# Side-chain recognition between a minibinder and ferredoxin

The starting design was a helical minibinder of 94 residues, set against ferredoxin from Halobacteria. All structures and effects described here came from computational prediction, and real binding may differ.

Target: MTTEYQIRLDRDACDGIFACLVRDDRFVEASDGLVTVEGGRAEQDGDGSQLVSFNDDRLADARQAARSCPVGAIDVLTEVDDE

Starting binder: SPLARIIRANRGIMEKHRRAIRDIVEELNRAGRDERLLLRLLREFRRAHDRIFEEFLRRNRGDKDFRRKAFLFGRFLDDNVRNFERRVLRLLAQ

Binder helix 1 covered target Ile17 and Pro70, while helix 2 crossed target Phe18, Leu21 and Val22 and formed a salt bridge with target Glu29. Helix 3 reached target Val22, and helix 4 gathered polar side chains around target Arg23. All swaps below refer to the binder.

## 1. Ala4Tyr/Phe76Thr/Asn83Trp

Ala4, Phe76 and Asn83 rested against target Pro70, Ala19 and Arg23, respectively. Replacing them was predicted to be very damaging. No reliable binding arrangement emerged, perhaps because two new rings needed room while an existing one was removed.

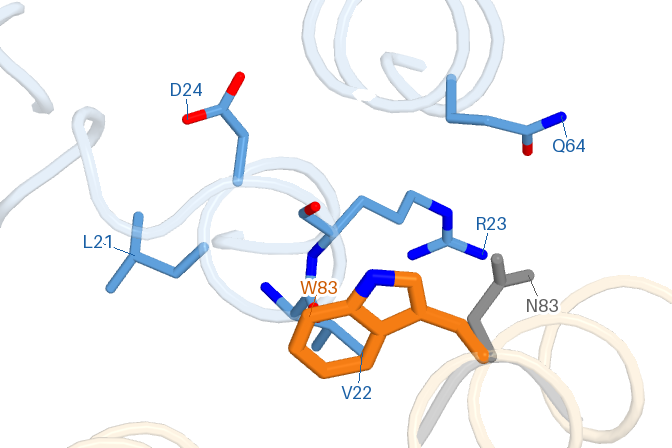
Asn83Trp overlaid on the earlier pose near target Val22, Arg23 and Gln64, with the old side chain gray, the new orange and target residues blue. Dashes in these pictures mark polar contacts in a single prediction; the text counts only contacts that most of the models share.

## 2. Arg18His/Arg22Ile/Phe76Val

In helix 2, both arginines lay against target Phe18, with Arg18 also bonding to the target Gly33 backbone and Arg22 pairing with target Glu29. Phe76 covered target Ala19. The mutant underperformed in silico. Its placement was uncertain, and the shorter replacements may have fallen short of these partners.

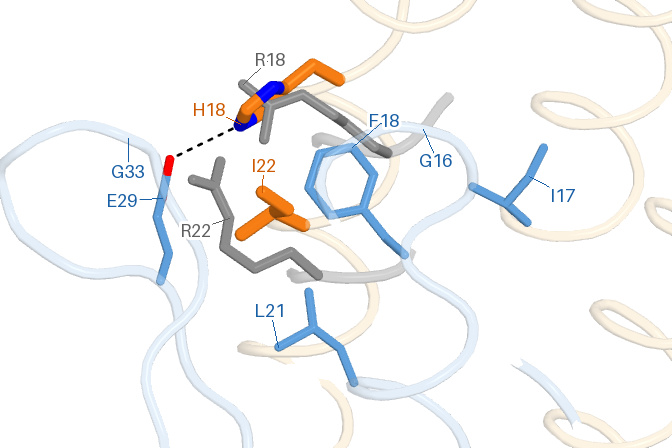
Arg18His/Arg22Ile near target Phe18, Glu29 and Gly33.

## 3. Arg18Lys/Ile21Met/Asp79Glu

Arg18 and Ile21 shared target Phe18, and Asp79 formed a salt bridge with target Arg23. A large predicted loss followed. The swaps preserved charge, so altered shape or reach may have mattered, but no dependable complex showed how.

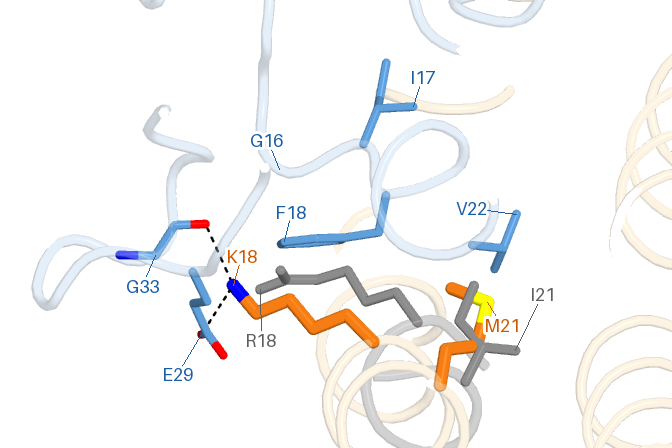
Arg18Lys/Ile21Met near target Phe18, Val22 and Gly33.

## 4. Ser1Asp/Ala4Phe/Asp79Gln

Ser1 hydrogen-bonded to the backbone of target Pro70, Ala4 touched that proline, and Asp79 paired with target Arg23. These swaps were expected to reduce affinity sharply. The binder found no convincing position, possibly through crowding at the proline or loss of the charge pair.

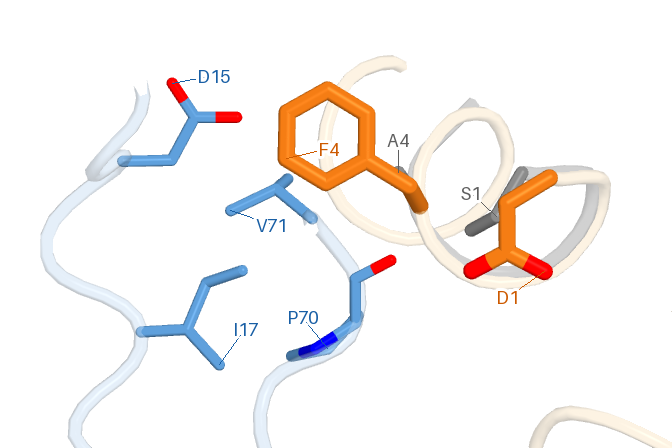
Ser1Asp/Ala4Phe overlaid on the earlier pose near target Pro70 and Val71.

## 5. Ile21Met/Arg22Glu/Arg87Ala

Ile21 met target Phe18, Arg22 paired with target Glu29, and Arg87 grazed target Leu21 and Val22. The predicted effect was strongly negative. The interface was unresolved, although placing an acid opposite the target glutamate was a plausible liability.

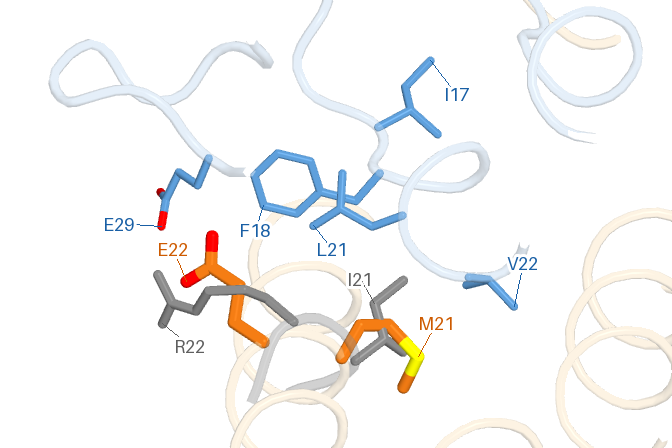
Ile21Met/Arg22Glu overlaid on the earlier pose near target Phe18 and Glu29.

## 6. Val25Trp/Asn29His/Asn80Trp

Val25 sat against target Leu21 and Val22, Asn29 brushed target Asp25, and Asn80 hydrogen-bonded to target Arg23. This mutant badly underperformed the start in silico. It could not be placed reliably, and either tryptophan may have been too bulky.

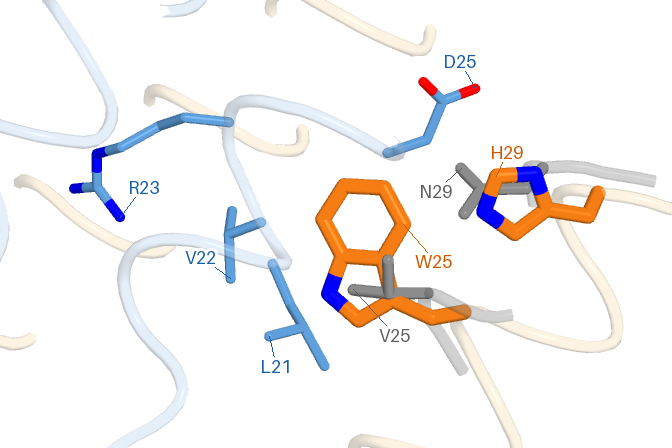
Val25Trp/Asn29His overlaid on the earlier pose near target Leu21, Val22 and Asp25.

## 7. Arg8Lys/Arg18Asn/Asp79Leu

Arg8 and Asp79 formed salt bridges with target Asp15 and Arg23, while Arg18 engaged target Phe18 and Gly33. The combination was predicted to be highly damaging. Its contacts were uncertain, but leucine cannot form a salt bridge and asparagine may have lacked reach.

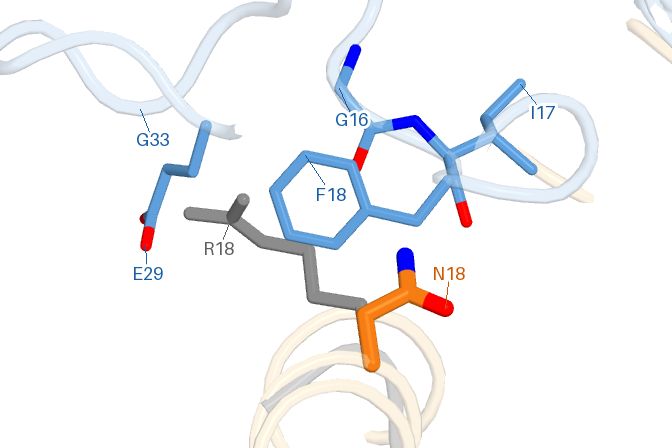
Arg18Asn overlaid on the earlier pose near target Phe18 and Gly33.

## 8. Asn29Lys

Asn29, in helix 2, made only glancing contact with target Asp25. This single swap brought a large predicted loss and left no trustworthy arrangement. The contacts did not explain it, since lysine near an aspartate would ordinarily seem compatible.

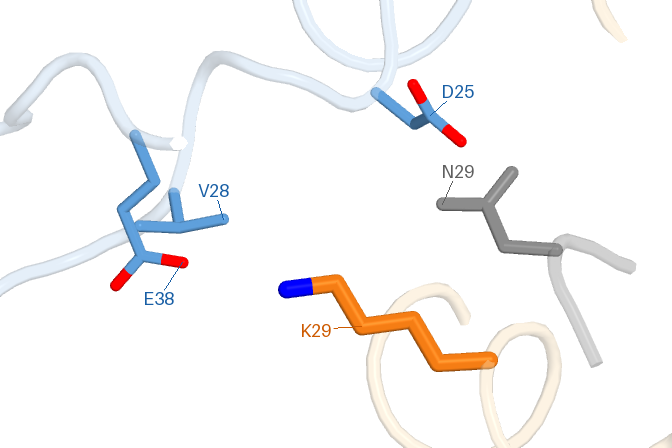
Asn29Lys near target Asp25, Val28 and Glu38.

## 9. Arg18Lys/Phe84Ile

Arg18 engaged target Phe18 and Gly33, while Phe84 in helix 4 scarcely reached target Val22. The pair was expected to enhance affinity greatly, and the mutant became the best design so far.

Lys18 kept both contacts, and Ile84 settled against target Val22. Binder Ile21 also gained that valine as binder Val25 and Phe45 lost it. Binder His17 gained packing and a backbone hydrogen bond at target Ile17, while binder Arg22 left target Phe18. This repacking may have helped, but neither swap was tested alone.

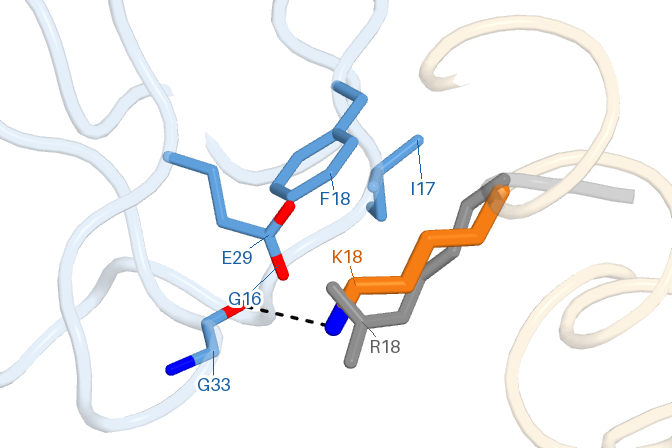
Arg18Lys near target Ile17, Phe18 and Gly33.

## 10. Arg8His/Asp79Trp

Arg8 now only skimmed target Asp15 and Val71, as Asp79 did target Arg23. The predicted effect was severely negative, with no credible placement. Such light contacts explained little, though lost charge complementarity or added bulk might have contributed.

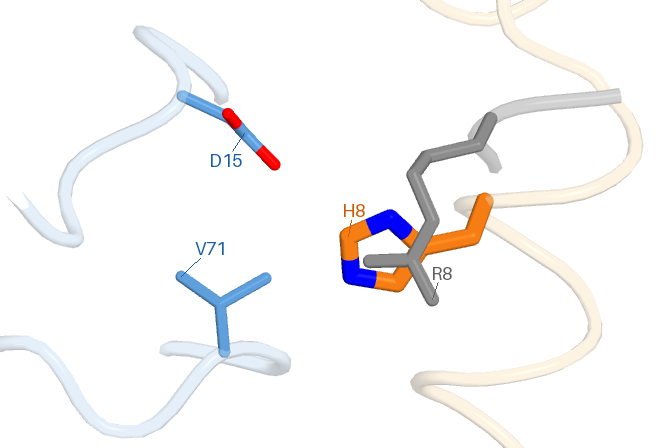
Arg8His near target Asp15 and Val71.

## 11. Asn83Asp

Asn83, in helix 4, leaned on target Arg23. The swap was predicted to be advantageous and was carried forward. Asp83 kept the packing and added a salt bridge to that arginine, with which binder Asp79 regained a backbone hydrogen bond. Adding a complementary charge at nearly constant size probably helped.

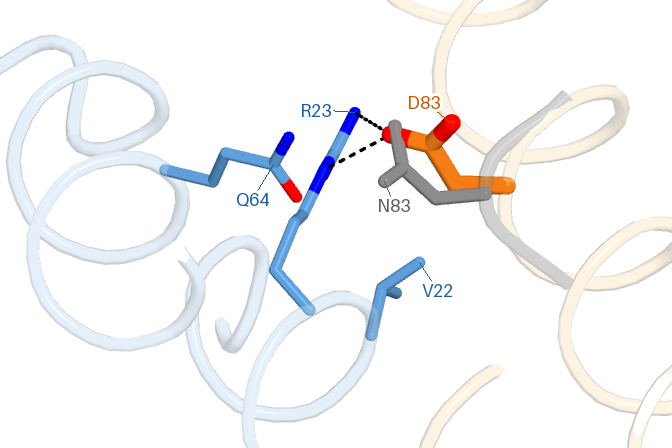
Asn83Asp near target Val22, Arg23 and Gln64.

## 12. Leu3Ile/Arg8Glu/Asp83Pro

Leu3 covered target Pro70, Arg8 grazed target Asp15 and Val71, and Asp83 paired with target Arg23. The result was a steep predicted loss. Ile3 hardly reached the proline, Glu8 had no stable partner, and Pro83 touched target Val22 and Arg23 without a salt bridge. Binder His17 and Phe76 lost target Ile17 and Ala19, respectively. Proline may also have distorted helix 4.

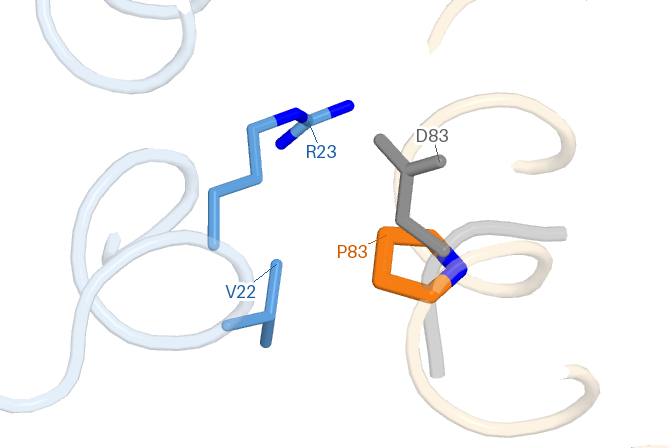
Asp83Pro near target Val22 and Arg23.

## 13. Arg22Lys/Asn80Met

Arg22 paired with target Glu29, and Asn80 hydrogen-bonded to target Arg23. Swapping both was expected to reduce affinity markedly. No clear binding mode remained. Methionine is a poor hydrogen-bond partner, and lysine may not have reproduced the arginine's geometry.

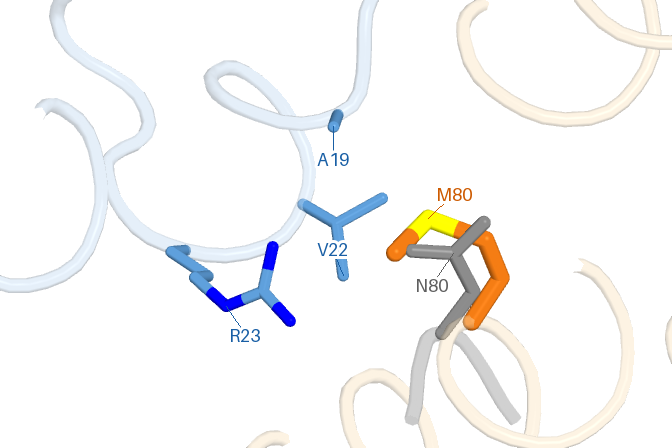
Asn80Met near target Ala19, Val22 and Arg23.

## 14. Phe76Met/Arg87Met

Phe76 spanned target Ala19 and Pro70, and Arg87 bonded to the target Leu21 backbone. In silico, this mutant greatly underperformed the best design so far. Its position was indeterminate, possibly because methionine supplied neither a flat ring nor a side-chain hydrogen-bond donor.

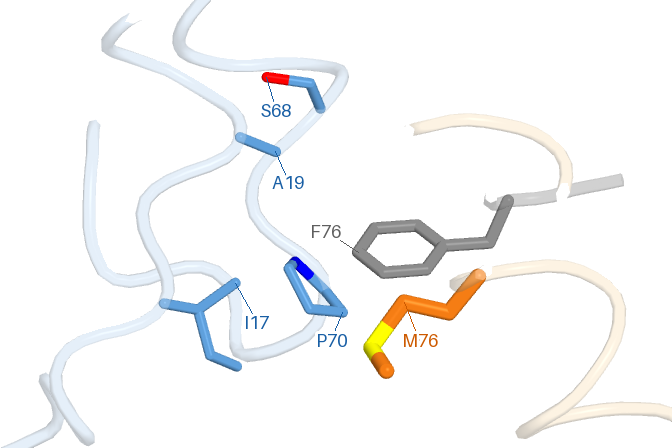
Phe76Met near target Ala19 and Pro70.

## 15. Lys18Arg/Glu26Arg/Ile84Phe

Lys18 engaged target Phe18 and Gly33, Glu26 in helix 2 had no lasting contact, and Ile84 met target Val22. The swaps produced a predicted gain and were kept.

Arg18 retained the lysine's contacts and added a hydrogen bond to the target Gly16 backbone. Arg26 and Phe84 only brushed target Glu29 and Val22, respectively. Binder Asp83 gained a hydrogen bond to target Gln64, and binder Arg87 one to the target Val22 backbone. Arg26 may have improved charge complementarity. Because the other two swaps reversed mutant 9, that pair's benefit may have depended on the surrounding sequence.

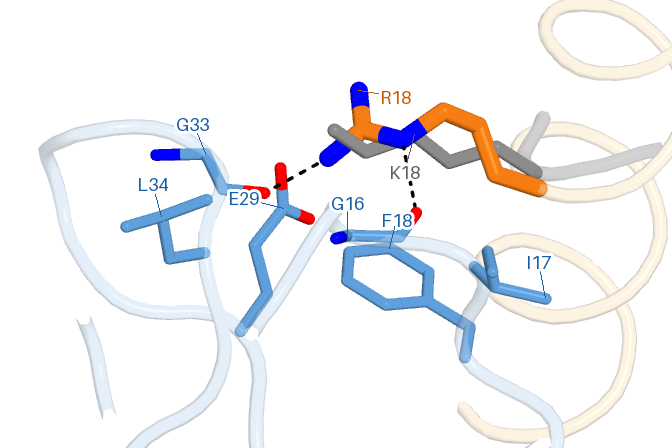
Lys18Arg near target Gly16, Phe18 and Gly33.

## 16. Arg8Asn/Asp79Tyr/Arg87Leu

Arg8 lightly touched target Asp15, Asp79 shared a backbone hydrogen bond with target Arg23, and Arg87 bonded to the backbone of target Leu21 and Val22. The swaps were predicted to be very damaging. The complex was poorly defined, and leucine's inability to replace the arginine's bonds was one possible cause.

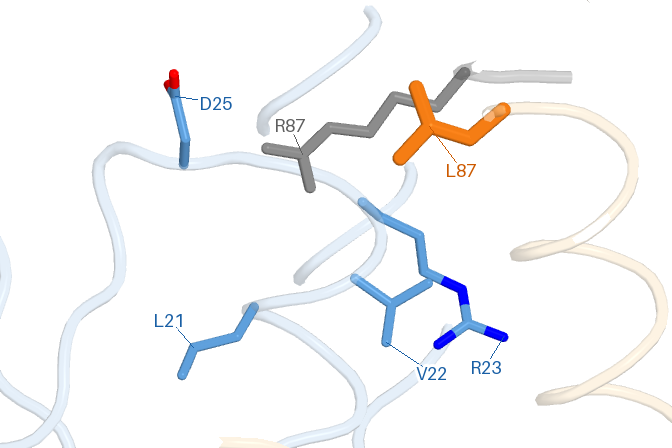
Arg87Leu near target Leu21 and Val22.

## 17. Asp83Ser

Asp83 paired with target Arg23 and hydrogen-bonded to target Gln64. Serine was predicted to be tolerated, with essentially no change, and aspartate was retained. Ser83 touched and hydrogen-bonded to target Arg23, while binder Val25 lost target Leu21. A small polar group apparently sufficed here without a salt bridge.

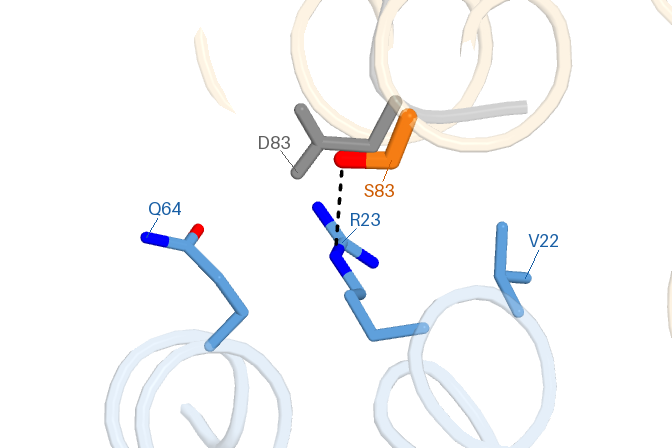
Asp83Ser near target Arg23 and Gln64.

## The resulting design and the target's preferences

Mutant 15 was the best overall, far outperforming the start in silico while differing from it only by Glu26Arg/Asn83Asp.

Final binder: SPLARIIRANRGIMEKHRRAIRDIVRELNRAGRDERLLLRLLREFRRAHDRIFEEFLRRNRGDKDFRRKAFLFGRFLDDNVRDFERRVLRLLAQ

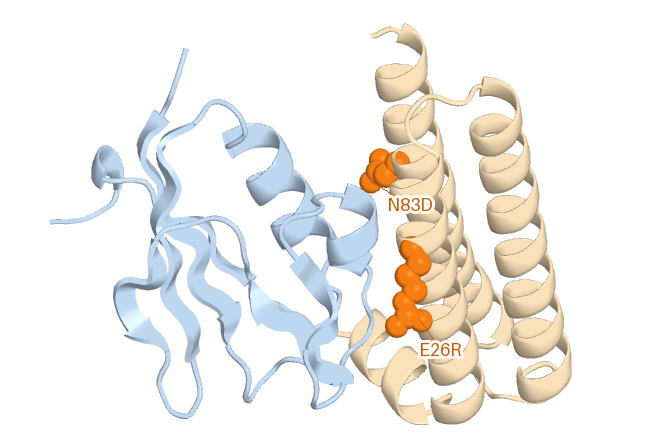
The final complex, with the target pale blue, the binder pale orange and the side chains changed by Glu26Arg/Asn83Asp as orange spheres.

The predictions favored nonpolar cover for the target's hydrophobic patch. Binder Leu3, Ile7, Met14 and Phe76 covered target Ile17, Ala19 and Pro70, and binder Ile21 and Val25 covered target Phe18, Leu21 and Val22. Binder His17, Arg18 and Arg87 supplied hydrogen bonds to the target backbone.

They also favored positive charge near target Glu29, from binder Arg22 and possibly Arg26, and compact polar residues at binder positions 79, 80 and 83 around target Arg23. The clearest evidence was at position 83, where aspartate improved on asparagine and serine later matched aspartate.

Lysine at binder position 29 was disfavored on its own. Other apparent hazards were seen only in combination: large rings at binder positions 4, 25, 79, 80 or 83, an acid at 22, proline within helix 4, and removal of binder Phe76 or Arg87.